Client: What is the target, and where does the antibody sit on it?

Consultant: It is HspQ, a small heat shock protein from Pseudomonadota. The site spans several strands, their connecting loops and nearby helices, and mixes charged and hydrophobic patches. All structures and binding changes here come from a computer model that judges predicted interfaces, so nothing is measured.

Client: The target sequence is: MTTMDEKIASFGIGQVIHHREFNYRGVIFDVDAVFQGTEEWFQKNVGVGNPSKEEPWYHVLIDQDGRVAYVAERNLLADDPTEPVEHPLLENFFTGFNGDHYQARQTLN

The starting antibody Fv is: VH: QVQLVESGPEMRKPGESLKISCKTSGYTLNDYAMAWVRQLPGKGLQWMGIIDPKFNFTRYHPSVQGHVTMSTDSSLTTAYLQWSSLKASDTGIYYCARLNEDPEQPYPFDSWGQGTLVTVSS VL: DIQLTQSPDSLAVSLGERATINCKSSQSAVNRYNGLNRLAWYQHKSGQPPKLLFFWGSNRASGVSDRFSGSGSGTDFTLTIDNLQAEDVALYYCQHWHMSIFNFGQGTKLEIK

In silico complex, binder last:
């Protein structure tokens, strides 16, 4: 008997989240359905939570640091969005905040 | 093995242009931010700026804003630092440095180039 | 943004003794959400590129001797070198980052007395 699970991203673009282990906070600006990095990167950086290449991975703007992270879904939790995110790329990806999440820029064809 | 190899020493006069390079290997340049750090004669290390080529993002220290330009080549193997008009006060050693991309806790500057000596004199 | 002031500007310490270098930031280096200090320490020997010693204030980088320790939080940070060796003669820098700005302290020169 074989069960085929469809991996559905639990988090979306503009959502404020934090890392389960390290508690850094950020906002998601892109989502990959499966790991899209290199094998070298994965082997070098595989760590906490034993992430899988087959789960969703998220591109995160790290609040205050001004850095970007690439994080497996199992390592993220939703966070309270009530305080602003500080990041130099924020306006590159978002037009504003609607009280719940950051609103992604619409890209014309 | 990650390597950052900078271009060789340069001699210039004030007012001349210059472009120095940092050639990367053992990783994908587009996936990592890179910084430039200088040491002027008798001074400490000074962060000059950061380039994140994936997002077309640059940020400069105010002391060099408008004076230098950071860029990468189209093949994404080489980062550049360039001056359109050098000053004698630009004499110093220039390092490229890669930001660490630990997926759990990113932190800066774990890999460095060997440094490029730039001498600007009349 | 955040200014880092190191003390002393230079010091001389006898072999086998303890060297202590302080770094004070003008504002807290703590990321208020994860409690980590956005502060690193570097060693810079003449003719070599800088070498990362600590990140997050006290996290030891790979290949750094256990004679070195980083401590402190918020605005006050300390790099300690126990059992000082001749090879430890160098310039030492703290560094803070915020919003992709990565400023260094002015540096501390360590010599053998």
């Amino acid at each position: 008997m074989t069960t085929m699970d469809e991996k559905i991203a639990s988090f979306g673009i503009g959502q404020v989240i934090h890392h389960r282990e390290f508690n850094y906070r950020g906002v998601i600006f892109d989502v990959d359905a499966v790991f899209q990095g290199t094998e070298e990167w994965f082997q070098k950086n595989v760590g906490v939570g034993n992430p899988s290449k087959e789960e969703p991975w998220y591109h995160v703007l790290i609040d205050q640091d001004g850095r970007v992270a690439y994080v497996a879904e199992r390592n993220l939790l939703a966070d309270d969005p009530t305080e602003p995110v500080e990041h130099p790329l924020l306006e590159n990806f978002f037009t504003g905040f609607n009280g719940d999440h950051y609103q992604a820029r619409q890209t014309l064809n | 093995q990650v390597q950052l190899v900078e271009s060789g020493p340069e001699m210039r006069k004030p007012g001349e242009s210059l472009k120095i390079s940092c050639k990367t290997s053992g990783y994908t340049l587009n996936d990592y931010a890179m910084a430039w750090v200088r040491q002027l004669p008798g001074k400490g290390l000074q962060w000059m700026g950061i380039i994140d080529p994936k997002f077309n993002f640059t940020r400069y220290h105010p002391s060099v804003q408008g004076h230098v330009t950071m860029s990468t080549d189209s093949s994404l193997t080489t980062a550049y630092l360039q001056w359109s008009s050098l000053k004698a006060s630009d004499t110093g050693i220039y390092y490229c440095a890669r930001l660490n991309e630990d997926p759990e806790q990113p932190y800066p500057f774990d890999s460095w180039g060997q440094g490029t000596l730039v001498t600007v004199s009349s | 943004d955040i200014q880092l002031t190191q003390s002393p500007d230079s010091l001389a310490v006898s072999l086998g003794e303890r060297a202590t270098i302080n770094c004070k930031s003008s504002q807290s280096a703590v990321n208020r959400y994860n409690g980590l200090n956005r502060l690193a320490w570097y060693q810079h020997k003449s003719g070599q590129p800088p070498k990362l010693l600590f990140f997050w204030g006290s996290n030891r980088a790979s290949g750094v001797s256990d004679r070195f320790s980083g401590s402190g939080s918020g605005t006050d940070f300390t790099l300690t070198i126990d059992n000082l060796q001749a090879e430890d003669v160098a310039l030492y820098y703290c560094q803070h980052w915020h919003m992709s700005i990565f400023n260094f302290g002015q540096g501390t020169k360590l010599e053998i007395k």

How do we refer to positions?

Consultant: Numbering runs sequentially along each chain, without a standard antibody scheme. Antibody residues carry VH or VL, and all others belong to HspQ. Each variant is compared with the parent, the best design so far.

Client: What happens with VH Tyr107 to Ile in CDR-H3 and VL Asn34 to Gln in CDR-L1?

Consultant: That variant comes out behind in the prediction. In the parent, VH Tyr107 only grazes Arg67, while VL Asn34 rests against Asn23 and Tyr24. The longer glutamine may fit poorly there, but the variant has no reliable pose, so neither substitution can be singled out.

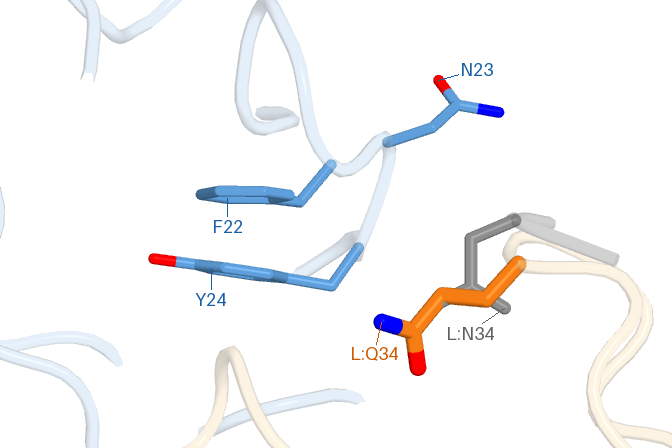
VL Asn34 to Gln beside Phe22, Asn23 and Tyr24, with the old side chain gray, the new one orange and target residues blue. The close-ups each come from a single predicted structure, whose polar contacts are dashed; the text follows the consensus of the predictions, so the two can differ.

Client: And VL His98 to Arg with VL Ser100 to Ala, both in CDR-L3?

Consultant: The prediction is about level, and the parent stays. VL Arg98 trades histidine's hydrogen bond to the Gln64 backbone for a salt bridge with Glu86. VL Ala100 loses serine's hydrogen bonds to Asp65 and Gly66, and the salt bridge from VH Glu101 to Arg67 also goes. The new charge pair may offset those losses.

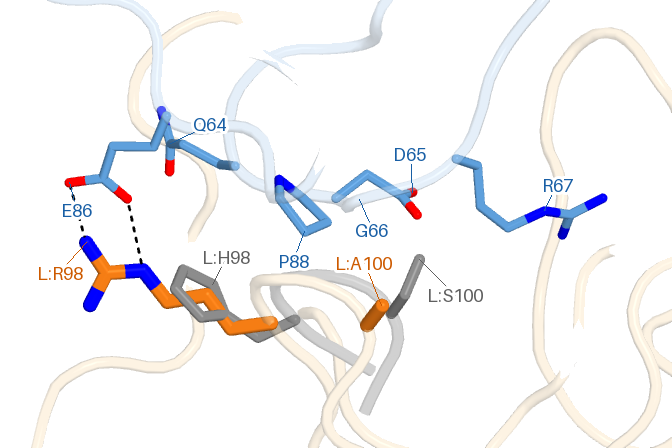
VL His98 to Arg and VL Ser100 to Ala, with Gln64, Asp65, Gly66 and Glu86.

Client: What if VL Ser100 to Ala is paired with VL Val30 to Leu in CDR-L1?

Consultant: Predicted stability is essentially unchanged. Either side chain at VL 30 merely brushes Gln64. VL Ala100 keeps the backbone hydrogen bond with Asp65 this time and packs against Gly66, suggesting that the serine hydroxyl is dispensable. Elsewhere, VL His98 gains a hydrogen bond to Glu86, while VL Asn31 loses its bonds to Asp63 and Asp65.

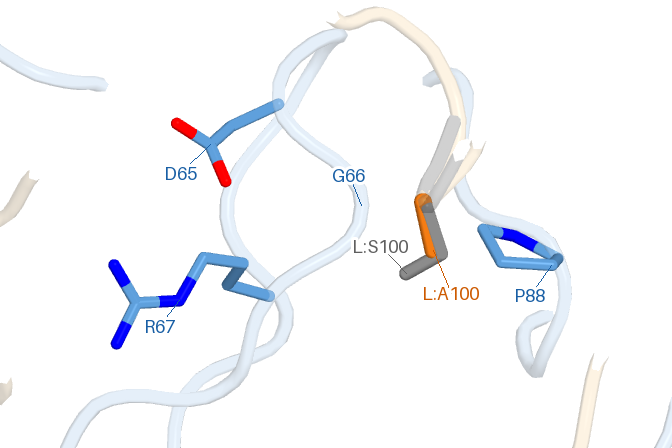
VL Ser100 to Ala, with Asp65, Gly66, Arg67 and Pro88.

Client: How about VH Leu99 to Lys in CDR-H3 and VL Phe102 to Leu in CDR-L3?

Consultant: Together they are predicted to destabilize the complex severely. Both original side chains pack against Arg67. Lysine would bring a positive charge near that arginine, and leucine would remove an aromatic face from beside it. Either could hurt, though no dependable structure shows it.

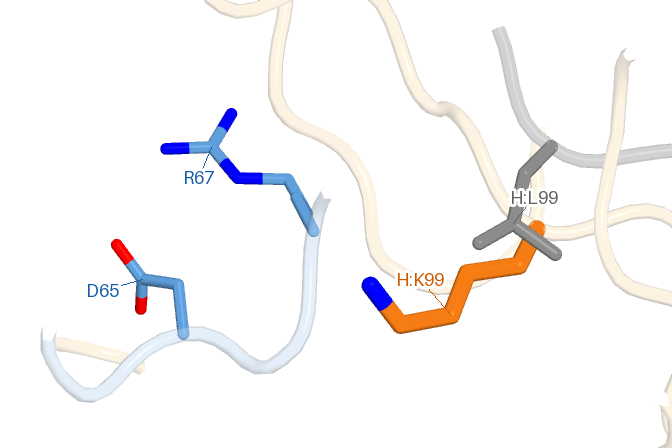
VH Leu99 to Lys, with Asp65 and Arg67.

Client: What about VH Glu104 to Trp in CDR-H3 with VL His98 to Leu?

Consultant: This pair comes out far behind in the prediction. VH Glu104 lies against Phe22 and Gly47, where tryptophan may be too bulky. Leucine at VL 98 cannot make histidine's side-chain hydrogen bond to Gln64, nor the salt bridge that arginine offers. With the pose uncertain, both explanations are inferences.

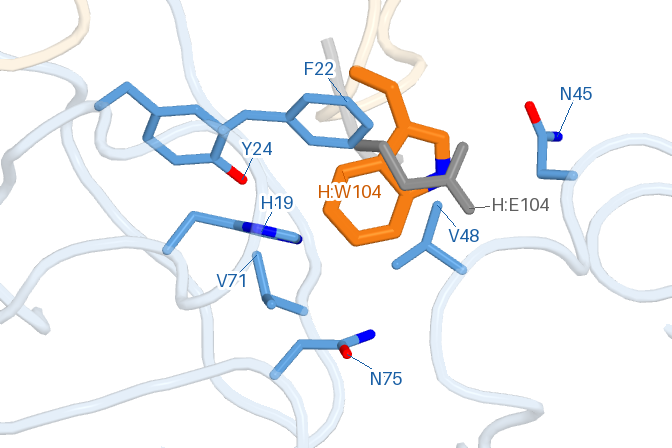
VH Glu104 to Trp, laid onto the parent's pose, with His19, Phe22, Tyr24 and Asn45.

Client: And VH Asp102 to Glu in CDR-H3, with VL Asn31 to Ser in CDR-L1?

Consultant: The model predicts that they destabilize the complex. VH Asp102 has only a glancing contact with Asn45, but VL Asn31 hydrogen bonds to Asp65 and the Asp63 backbone. Serine may be too short to reach both, although the variant cannot be placed well enough to check.

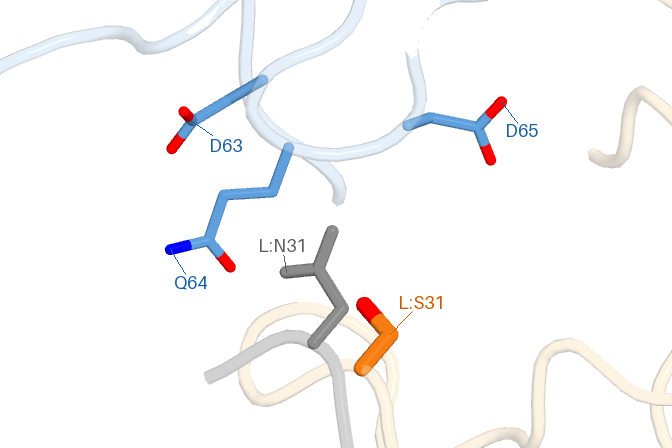
VL Asn31 to Ser, with Asp63, Gln64 and Asp65.

Client: What comes of VH Tyr32 to His in CDR-H1 plus VH Tyr107 to Phe?

Consultant: It comes out neither ahead nor behind in the prediction. VH His32 gives up tyrosine's packing against Trp41, and VH Phe107 skims Arg67 as before. A few contacts elsewhere also lapse. Neither the Trp41 contact nor the hydroxyl at VH 107 seems essential.

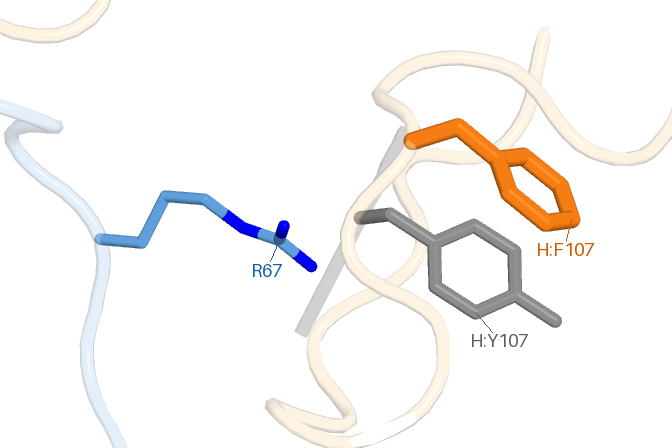
VH Tyr107 to Phe, with Arg67.

Client: How does VH Tyr32 to Phe fare with VL Arg38 to Lys in CDR-L1?

Consultant: It falls behind in the prediction. The parent has VH Tyr32 against Trp41 and VL Arg38 against Asp65. Both substitutions are conservative and no trustworthy pose emerges, so the contacts leave this unexplained.

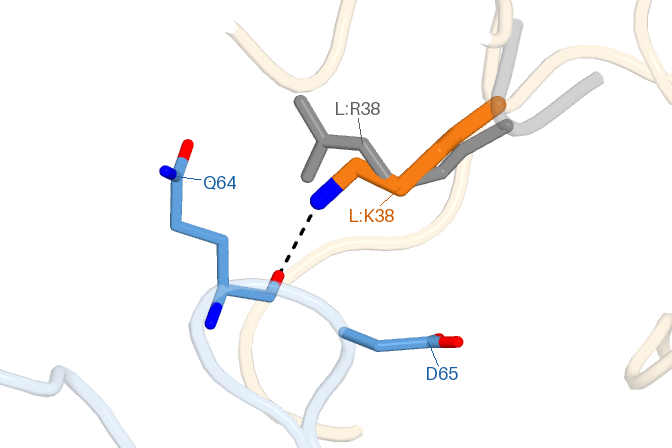
VL Arg38 to Lys, with Gln64 and Asp65.

Client: And VL Asn34 to Leu with VL Ser100 to Asp?

Consultant: A large destabilization of the complex is predicted. Leucine replaces a polar group beside Asn23 and Tyr24. Aspartate puts a negative charge where the VL backbone pairs with Asp65, so repulsion is plausible. The model settles on no arrangement that would separate these effects.

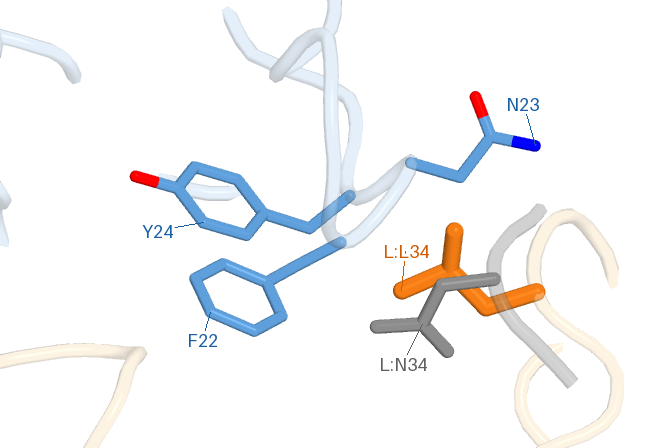
VL Asn34 to Leu, with Phe22, Asn23 and Tyr24.

Client: What about the CDR-L1 neighbours, VL Tyr33 to His and VL Asn34 to Thr?

Consultant: This variant comes out ahead in the prediction and becomes the parent. VL Tyr33 hydrogen bonds to Arg25 and packs against it and Asp63. Histidine keeps the Arg25 packing but hydrogen bonds to Asp63 and Glu83 instead, so its ring nitrogens seem well suited to this acidic patch. VL Thr34 keeps the Tyr24 contact and lets go of Asn23, perhaps fitting where the longer glutamine and leucine do not. A close approach of like charges, VH Arg98 and Lys44, also disappears. The credit belongs to the pair.

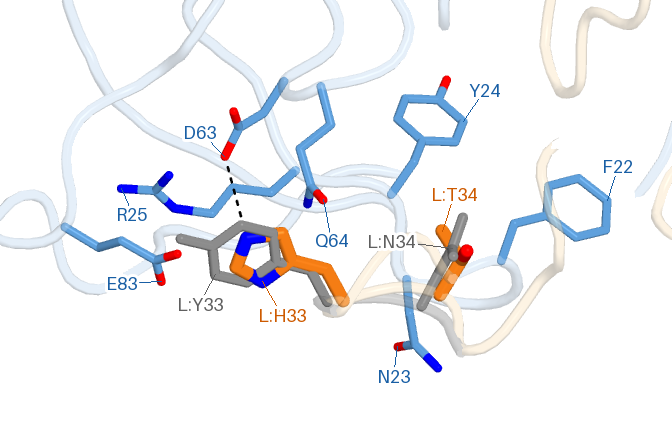
VL Tyr33 to His and VL Asn34 to Thr, with Asn23, Tyr24, Arg25, Asp63 and Glu83.

Client: On that parent, what do VL Arg32 to Tyr and VL Arg38 to Glu do in CDR-L1?

Consultant: They are predicted to destabilize the complex strongly. VL Arg32 lies against Gln64 and forms a salt bridge with Glu83, which tyrosine cannot make. VL Glu38 would set an acid beside Asp65. There is no credible pose, but making this loop more negative probably suits the acidic surface badly.

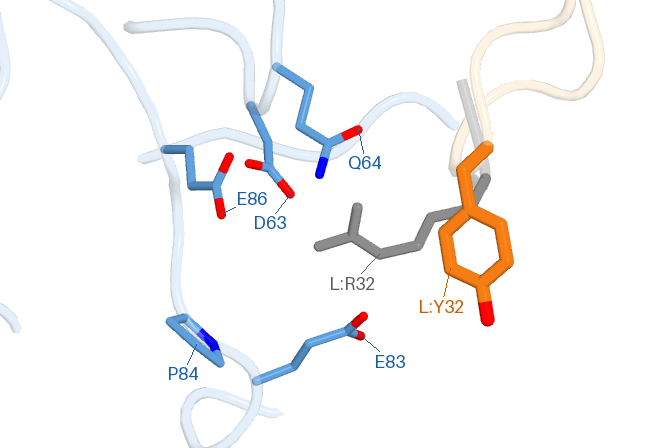
VL Arg32 to Tyr, with Asp63, Gln64, Glu83 and Glu86.

Client: And VH Asp52 to Tyr in CDR-H2, with VL Arg38 to Gln?

Consultant: The pair is predicted to stabilize the complex, and it is carried forward. VH Asp52 has no persistent target contact, whereas tyrosine reaches far enough to hydrogen bond to the Gly66 backbone and pack against Leu89. VL Gln38 stays against Asp65 and adds a hydrogen bond to the Gln64 backbone, so a positive charge appears unnecessary there. CDR-H3 gains hydrogen bonds to Arg67 and Val68, while some contacts go, including VH Leu99 against Arg67. Either substitution could supply the benefit.

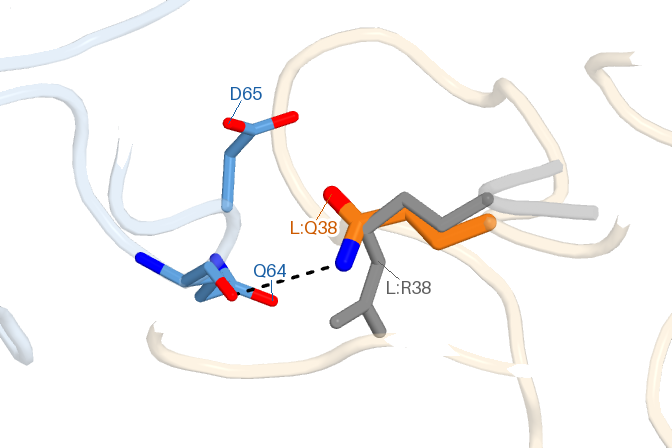
VL Arg38 to Gln, with Gln64 and Asp65.

Client: What does VH Asp102 to Asn with VL Ser100 to Ala give now?

Consultant: The prediction shows no real change, so the parent stands. VH 102 exchanges a backbone hydrogen bond to Arg67 for a hydrogen bond to Asn45. VL Ala100 retains the backbone pairing with Asp65 and replaces the bond to Gly66 with packing. These look like even trades.

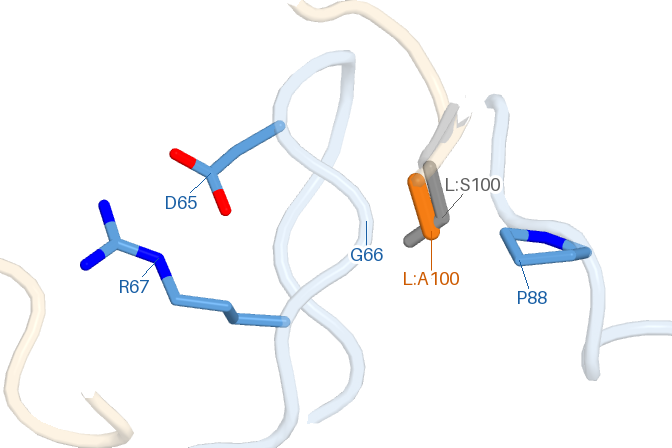
VL Ser100 to Ala, with Asp65, Gly66, Arg67 and Pro88.

Client: How about VH Gln105 to Ser in CDR-H3 and VL Met99 to Asn in CDR-L3?

Consultant: That variant ties with the parent in the prediction and is not kept. VH 105 goes from a faint contact with Arg67 to a backbone hydrogen bond. VL Asn99 preserves the backbone bonds with Gln64 and Asp65, losing methionine's packing on Pro88 but bonding to the His87 backbone. Losses elsewhere, including the salt bridge from VL Arg32 to Glu86, may cancel any gain.

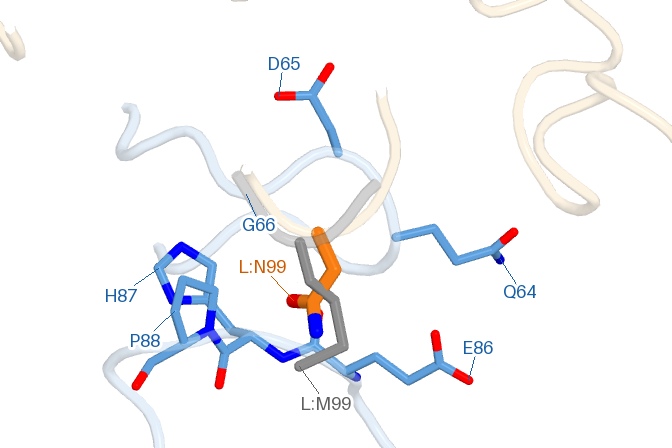
VL Met99 to Asn, with Gln64, Asp65, Glu86, His87 and Pro88.

Client: Which design is best overall?

Consultant: The one carrying VH Asp52 to Tyr, VL Tyr33 to His, VL Asn34 to Thr and VL Arg38 to Gln. It comes out far ahead of the start in the prediction, with moderate confidence in its interface.

Its sequence is: VH: QVQLVESGPEMRKPGESLKISCKTSGYTLNDYAMAWVRQLPGKGLQWMGIIYPKFNFTRYHPSVQGHVTMSTDSSLTTAYLQWSSLKASDTGIYYCARLNEDPEQPYPFDSWGQGTLVTVSS VL: DIQLTQSPDSLAVSLGERATINCKSSQSAVNRHTGLNQLAWYQHKSGQPPKLLFFWGSNRASGVSDRFSGSGSGTDFTLTIDNLQAEDVALYYCQHWHMSIFNFGQGTKLEIK

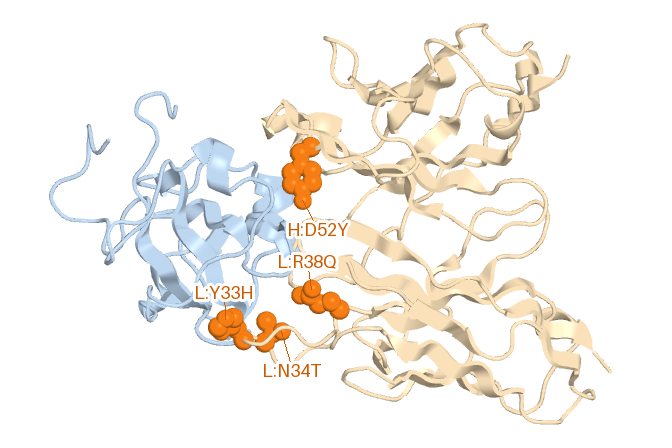
The final complex, with HspQ pale blue, the antibody pale orange and side chains that differ from the start as orange spheres.

Client: So what does this target want from a binder?

Consultant: The predictions favor hydrogen bonds along the stretch from Asp63 to Val68, many of them to its backbone. VL Asn31, VL Gln38 and VL His98 supply polar side chains, while VL 99, VL 100 and CDR-H3 contribute main-chain bonds. Serine or alanine serves at VL 100.

Around Asp63, Glu83 and Glu86, they favor positive or hydrogen-bonding side chains, namely VL Arg32 and VL His33, with compact VL Thr34 against Tyr24. The hydrophobic patch of Phe29, Val68, Pro88, Leu89 and Phe93 takes aromatics: VH Tyr52, VH Phe55 and VH Phe57.

They disfavor acids near Asp65, a positive charge at VH 99 beside Arg67, longer side chains at VL 34 and great bulk at VH 104. Those warnings are tentative, since each rests on paired substitutions without a reliable structure.